Substitutions in a minibinder against an Actinomycetes integrase

The target was an integrase from Actinomycetes, possibly a single domain of it.

Target sequence: MAACKAVRGMTREELLALPVAVDLDTANKALTIGRSTGYALAKRGEYPVTVLKLGNAYRVVTEELHRLLGVTVGGGAGGTGLAA

Starting binder sequence: MSDDLKEIKKMLEELYEKMDELSPEAQAKKLKDIAKEMKELLKKDPPKDGELKEIIEEIVESMENALENGVSPRVVAITFLTIFLKILDR

Here is the predicted structure of the unmutated complex.
């Protein structure tokens, strides 16, 4: 039983429960991007959603993750359909 | 190298447009084929821009890891197509 490791990204419920903004590691998990890849893309301005740099930290607005992954009302069939 | 990246983007666009016609297993196979094409391009004609070469290598690794970890092919496709759109709009 691998209860402490989720390799499928995030469920719809997990995405909807995120705070209004998340760190880059959390955004990477939602988008299934490796940590080094996510950092490189953020530095280059090529991350798939908007990344804010606040001091030395990167932050991602959760609404951006929802929009890309189709969690919003416009894309919704309802339920937990975004599980990998 | 820039023309090669445009071809990879086109392959992803074509896959994304036709995903509903394919089983999830076929979608994943086509994404793996695209990753293999990217690896072949890096071997045969790597970009002279070392930063671009490194980011493409990392993109290929990320696509392969996501597919190996059971990420849905649709999520992989939209994520990496979006990345390529941003790279080519520079």
């Amino acid at each position: 039983m691998a209860a402490c490791k989720a390799v499928r990204g995030m469920t719809r419920e997990e995405l909807l429960a995120l705070p209004v903004a998340v760190d880059l590691d959390t955004a990477n998990k939602a988008l299934t991007i490796g940590r080094s890849t996510g950092y490189a893309l953020a530095k280059r301005g090529e991350y798939p959603v908007t990344v804010l740099k606040l001091g030395n930290a990167y932050r991602v607005v959760t609404e951006e993750l929802h929009r890309l992954l189709g969690v919003t009302v416009g894309g919704g069939a309802g339920g937990t359909g975004l599980a990998a | 190298m820039s023309d090669d990246l445009k071809e990879i983007k086109k392959m992803l666009e074509e896959l994304y447009e036709k995903m509903d016609e394919l089983s999830p297993e076929a979608q994943a196979k086509k994404l793996k084929d695209i990753a293999k094409e990217m690896k072949e391009l890096l071997k045969k004609d790597p970009p002279k821009d070392g930063e671009l070469k490194e980011i493409i290598e990392e993109i290929v690794e990320s696509m392969e890891n996501a597919l190996e970890n059971g990420v849905s092919p649709r999520v992989v496709a939209i994520t990496f197509l979006t990345i390529f759109l941003k790279i080519l709009d520079r």

All structures and binding effects described here were predicted by computation, and none was measured.

The first design combined Leu52→Phe in helix 3 of the binder, Arg74→Val in helix 4 and Arg90→Asn at the C-terminus, and was a poorer predicted binder than its parent, the starting sequence. In the parent, Leu52 only grazed target Arg44, and Arg74 had no consistent partner. Arg90 formed a salt bridge with target Glu46, although it also lay near the like charge of target Arg44. Asparagine would remove both attraction and repulsion, but the variant could not be placed reliably on the target, and no single substitution could be blamed.

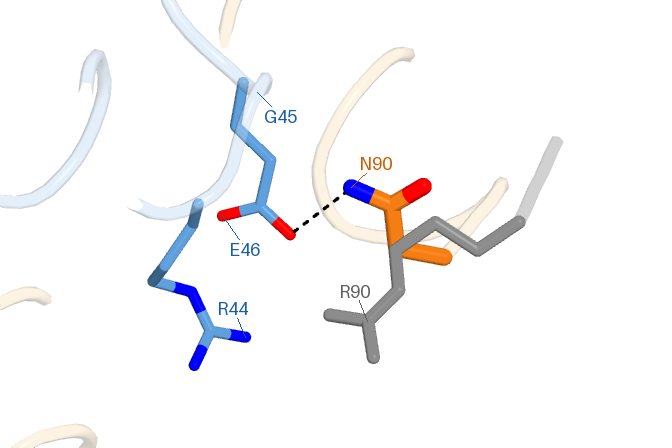
Arg90→Asn, with the old side chain in gray, the new one in orange, and target Arg44, Gly45 and Glu46 in blue. Throughout, dashed lines are the polar contacts of just the one model drawn; some don't hold up in repeat predictions, and the text doesn't count them.

Ile55→Lys, in helix 3, was predicted to be strongly deleterious. The isoleucine had rested against target Ala40, Leu41 and Arg44, whereas the lysine variant had no well-defined binding mode. A positive charge was probably ill suited to a partly nonpolar patch bordered by an arginine.

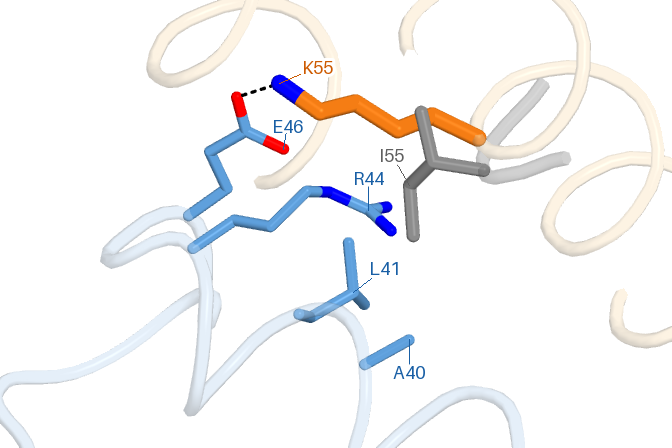
Ile55→Lys beside target Ala40, Leu41, Arg44 and Glu46.

In helix 4, Ile78→Gly was predicted to be neutral, and the parent was retained. Isoleucine had packed against target Leu68, which glycine scarcely reached, and the salt bridge from binder Arg90 to target Glu46 also disappeared. Neither interaction therefore seemed essential in this parent.

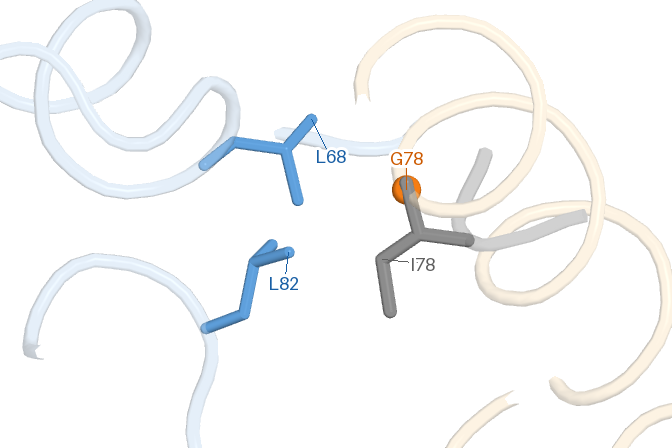
Ile78→Gly with target Leu68 and Leu82.

The design carrying Ala66→Val, in helix 3, was predicted to bind much more tightly and became the parent. Alanine had only brushed target Thr32, and valine made no persistent contact with the target, so direct packing did not explain the gain. The binder did, however, shift on the target. Its Glu51 gained contact with target Ala40 and a salt bridge to target Lys43, its Ile55 exchanged target Arg44 for Thr37, and its Lys86 stopped packing against target Tyr47. The larger, branched side chain may have acted indirectly, by changing how the helices were seated.

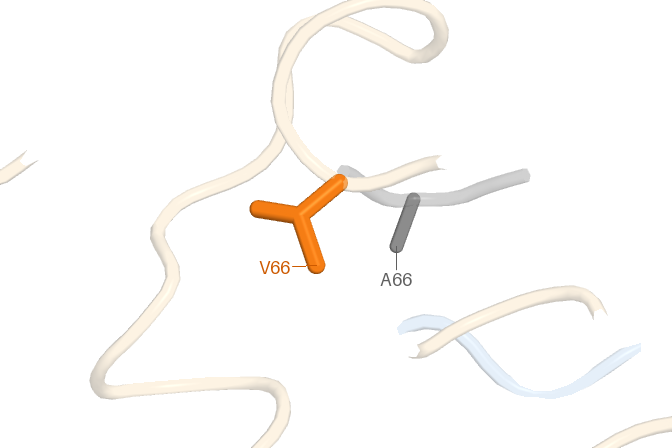
Ala66→Val, with the earlier binder superimposed on the new pose and no target residue near enough to be drawn.

Val75→Thr, in helix 4, was predicted to be tolerated, with no clear gain, and was not carried forward. Valine had touched target Leu31 and Leu69, and threonine kept only the contact with Leu69. Threonine has nearly the shape of valine, with a hydroxyl in place of one methyl group, which may be why the exchange mattered so little.

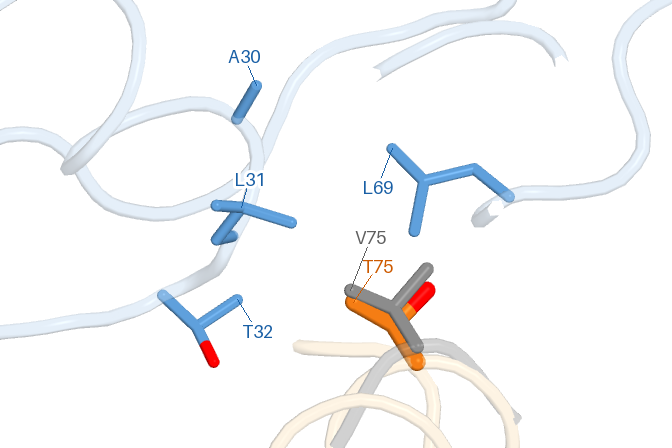
Val75→Thr among target Ala30, Leu31, Thr32 and Leu69.

Combining Leu52→Val in helix 3 with Val76→Phe and Ile78→Met in helix 4 gave a far poorer predicted binder. Positions 52 and 76 remained in marginal contact with target Arg44 and Thr32, respectively, while position 78 moved from target Leu68 to Leu69. Binder Glu58 lost its packing against target Thr37. New contacts appeared too, from binder Ile83 to target Ile33, from binder Ile87 to target Leu41, and from binder Lys86 to the backbone of target Tyr47. These mixed changes did not account for so large a loss or identify the substitution responsible.

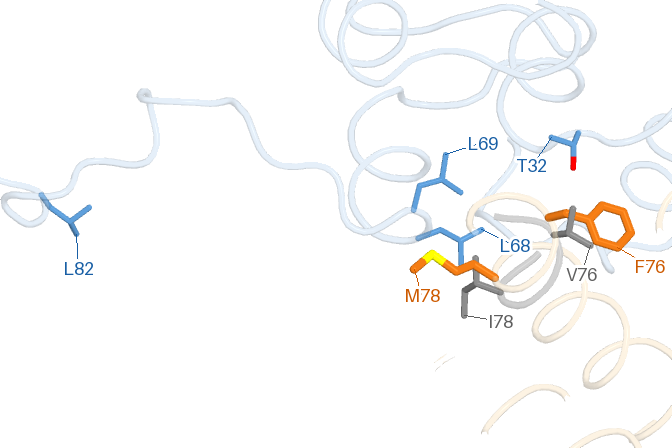
Ile78→Met and Val76→Phe with target Thr32, Leu68, Leu69 and Leu82.

Ile55→Leu was predicted to be severely damaging. In this parent, isoleucine spanned target Thr37 and Leu41, but leucine reached only Leu41. Binder Glu51 also lost its contact with target Ala40 and its salt bridge to target Lys43, and binder Ile87 parted from target Glu46. Leucine is the same size as isoleucine but branches one carbon farther from the backbone, so the site appeared to select for shape as well as hydrophobicity.

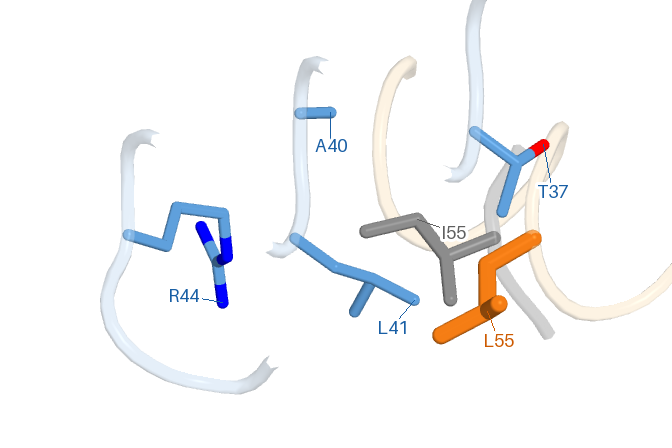
Ile55→Leu facing target Thr37, Ala40, Leu41 and Arg44.

With Ile83→Glu, in helix 4, the design was predicted to bind far more weakly. Isoleucine had lain against target Leu41 and Pro48, and no dependable model of the complex emerged with glutamate. The likely cause was the cost of stripping water from a carboxylate to set it on a nonpolar surface, perhaps compounded by the nearby target Glu46.

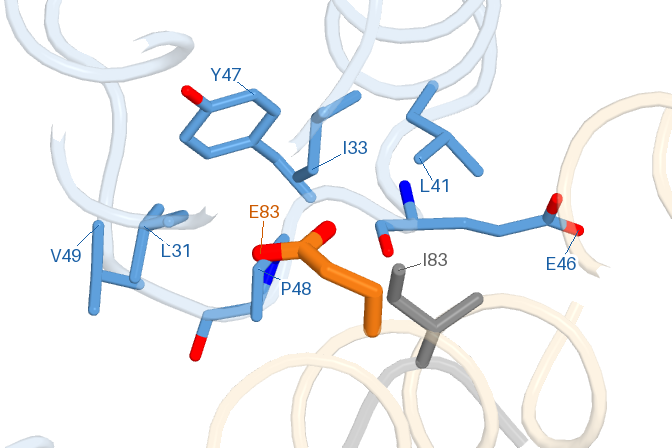
Ile83→Glu, superimposed on the parent's pose, amid target residues including Ile33, Leu41, Glu46 and Pro48.

The next design joined Ile83→Glu to Leu52→Phe and Phe80→Val, and it too was a much poorer predicted binder. In the parent, Leu52 and the helix 4 residue Phe80 had only skimmed target Arg44 and Thr32, respectively. The variant's position on the target was again uncertain. Because glutamate at position 83 had produced a similar result alone, little could be learned about its companions.

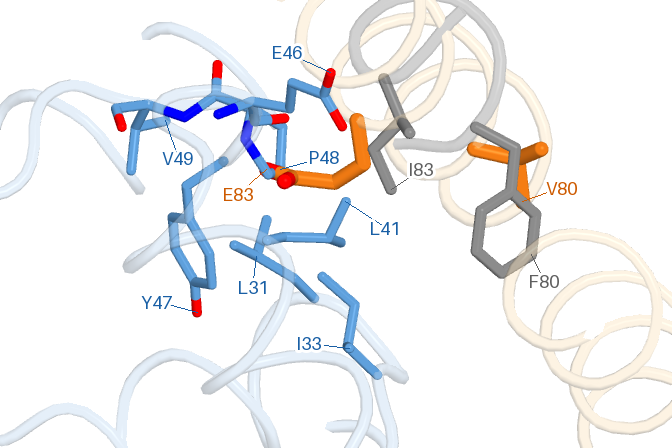
Ile83→Glu and Phe80→Val, superimposed on the parent's pose, near target residues including Leu31, Ile33, Leu41 and Pro48.

Lys86→Glu, near the end of helix 4, was predicted to be highly deleterious. Lysine had lain along target Glu46 and Pro48, where its long aliphatic stem and positive tip were plausibly both useful. The variant had no convincing bound arrangement, possibly because the charge reversal set one carboxylate against another.

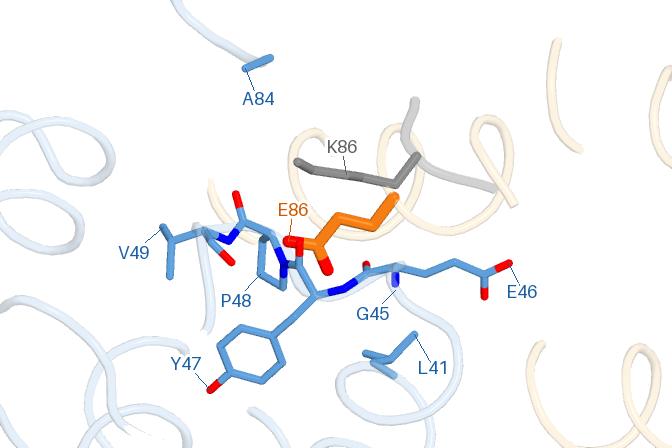
Lys86→Glu, superimposed on the parent's pose, beside target residues including Glu46, Tyr47 and Pro48.

Ile78→Leu gave a poorer predicted binder. Leucine preserved the contact with target Leu68 and added one with target Leu69, so lost packing was not the explanation. Since glycine had been tolerated here in the starting design, this position may have had little to gain from a side chain while remaining sensitive to an awkwardly shaped one.

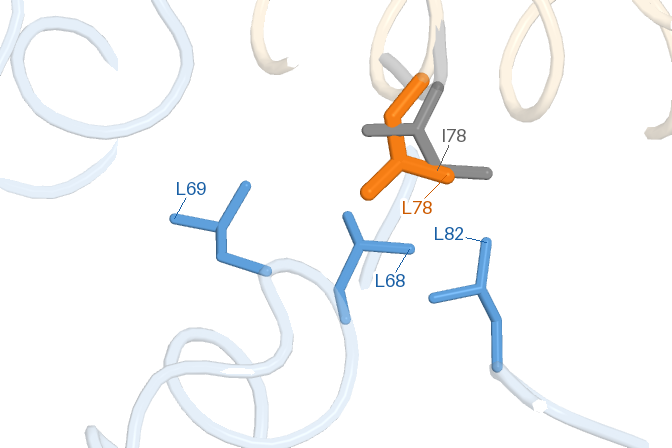
Ile78→Leu with target Leu68, Leu69 and Leu82.

Ser62→Asp in helix 3, together with Val75→Thr and Val76→His in helix 4, was predicted to be beneficial, and all three joined Val66 in the parent. Serine had formed a hydrogen bond to target Arg8, whereas aspartate merely approached target Thr32. Position 75 kept its contact with target Leu31 and traded target Leu69 for Thr32, and His76 formed a hydrogen bond to that same threonine, which Val76 had hardly reached. Elsewhere, binder Arg74 gained a hydrogen bond to the backbone of target Leu69, and binder Lys86 regained contact with target Tyr47. Binder Glu58 and Ile87 ceased packing against target Thr37 and Glu46, respectively.

A better polar match around target Thr32 was a plausible source of the gain. Val75→Thr alone had been neutral, which suggested that at least one of the other substitutions was needed, but neither was examined separately.

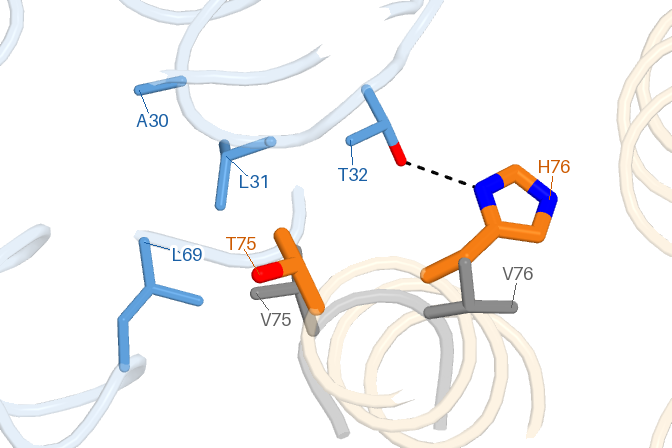
Val75→Thr and Val76→His with target Ala30, Leu31, Thr32 and Leu69.

Ile59→Met, in helix 3, yielded a better predicted binder and was carried forward. Isoleucine had packed against target Thr37, yet methionine made only glancing contact with it. The additions lay elsewhere: Tyr16 in binder helix 1 met target Leu82, and the backbone of binder Ser72 formed a hydrogen bond with that of target Arg8, while binder Val71 lost contact with the arginine. The flexible, unbranched methionine may have let the binder settle differently, although the local contacts offered no explanation.

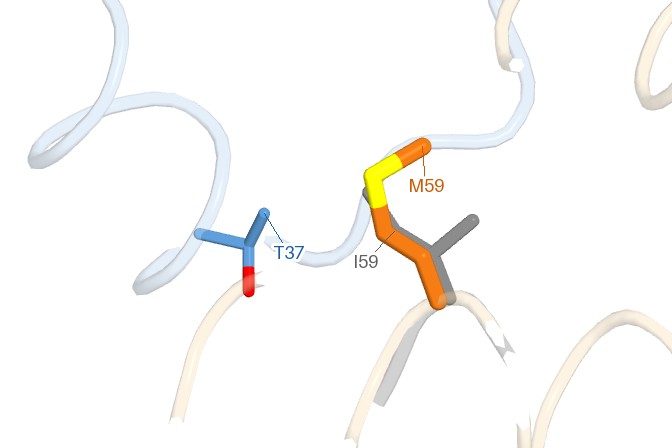
Ile59→Met next to target Thr37.

When Ile55→Leu was introduced into this newer parent, the design was again predicted to bind more weakly. Isoleucine had covered target Thr37, Ala40 and Leu41, whereas leucine lay against target Leu41 and Arg44. Binder Glu51 lost contact with target Ala40, and the hydrogen bonds from binder Glu58 and Ser72 to target Thr37 and Arg8, respectively, were broken. New contacts from binder Glu58 to target Ser36, and from binder Asp62 to target Ile33 and Gly34, evidently did not compensate. A loss in both backgrounds strengthened the inference that the branching of isoleucine suited this site.

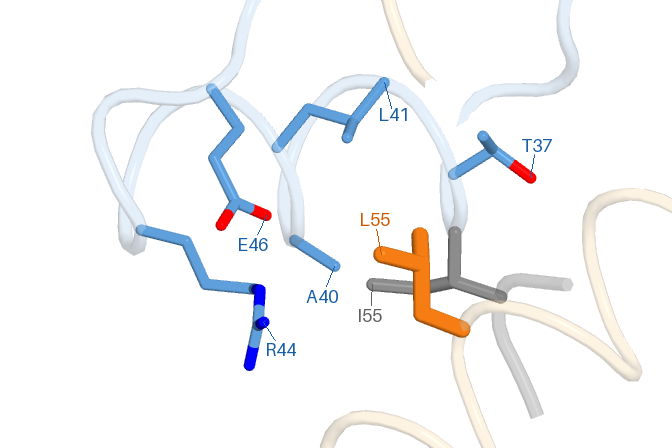
Ile55→Leu with target Thr37, Ala40, Leu41, Arg44 and Glu46.

Thr82→Met, in helix 4, was predicted to be very damaging. Methionine retained the contact with target Pro48 and extended to target Leu68, and binder Glu51, His76 and Ile83 gained packing against target Arg44, Thr32 and Ile33, respectively. However, binder Tyr16 separated from target Leu82, and binder Ser72 lost its backbone hydrogen bond to target Arg8. The longer side chain may have acted as a wedge, gaining local contact at the expense of the fit farther away.

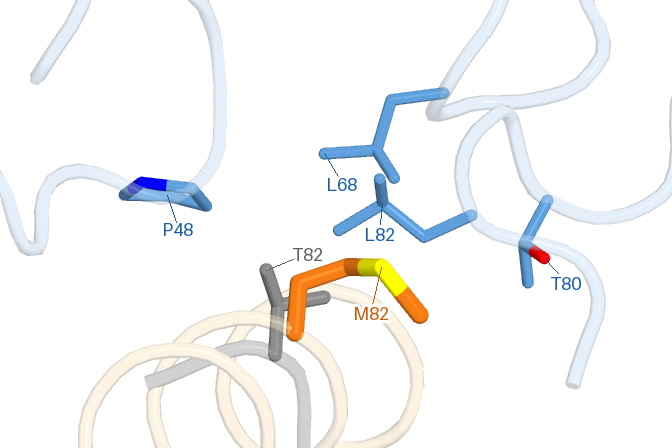
Thr82→Met among target Pro48, Leu68, Thr80 and Leu82.

Asn69→Gln, at the end of helix 3, was predicted to be deleterious. Asparagine had no lasting contact with the target, while the longer glutamine just reached target Arg8. That arginine gained a salt bridge with binder Asp62 and packing with binder Val71, but lost its backbone hydrogen bond to binder Ser72. Binder His76 gained packing against target Thr32, whereas binder Tyr16 and Thr75 parted from target Leu82 and Leu31, respectively. As in the preceding design, the new interactions seemed to be worth less than those they displaced.

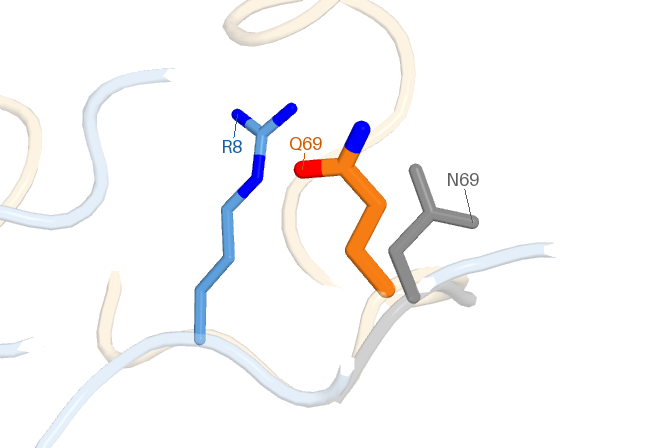
Asn69→Gln beside target Arg8.

The best design overall carried Ile59→Met, Ser62→Asp, Ala66→Val, Val75→Thr and Val76→His. It was a far better predicted binder than the starting sequence, and its interface was modelled with confidence.

Final binder sequence: MSDDLKEIKKMLEELYEKMDELSPEAQAKKLKDIAKEMKELLKKDPPKDGELKEIIEEMVEDMENVLENGVSPRTHAITFLTIFLKILDR

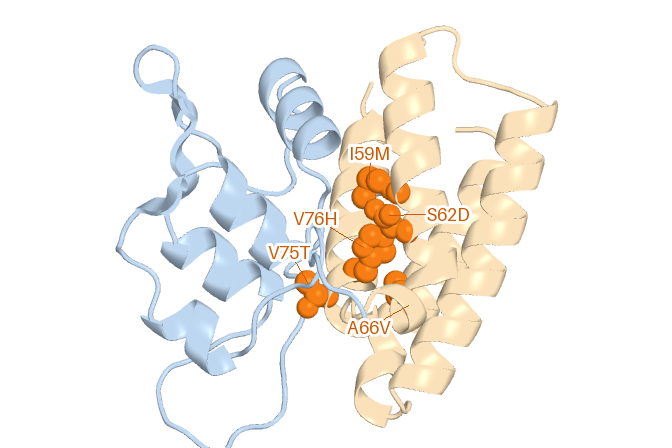
The final complex, with the target in pale blue, the binder in pale orange and the side chains that differ from the start as orange spheres.

Taken together, the predictions favored a nonpolar center on binder helices 3 and 4. Isoleucine was preferred at position 55, against target Thr37, Ala40 and Leu41, and at position 83, against target Leu41 and Pro48. Beside them, the compact Thr82 suited target Pro48, and binder Thr79, which was never varied, lay against target Leu31 and Ile33. Binder Ile78 covered target Leu68 and Leu69 but appeared less important. At the charged edge, lysine was favored over glutamate at position 86, next to target Glu46. The final model also paired that glutamate with binder Arg90, and target Arg44 with binder Asp49 and Glu51.

Near target Thr32, the predictions favored the polar binder residues Asp62, Thr75 and His76 as a set. They also favored Val66 and Met59, which seemed to act indirectly, and designs that preserved the contact of binder Tyr16 with target Leu82 and the backbone hydrogen bond of binder Ser72 with target Arg8. They disfavored lysine or even leucine at binder position 55, glutamate at 83 or 86, leucine at 78, methionine at 82 and glutamine at 69, even where the substitution added contacts with the target.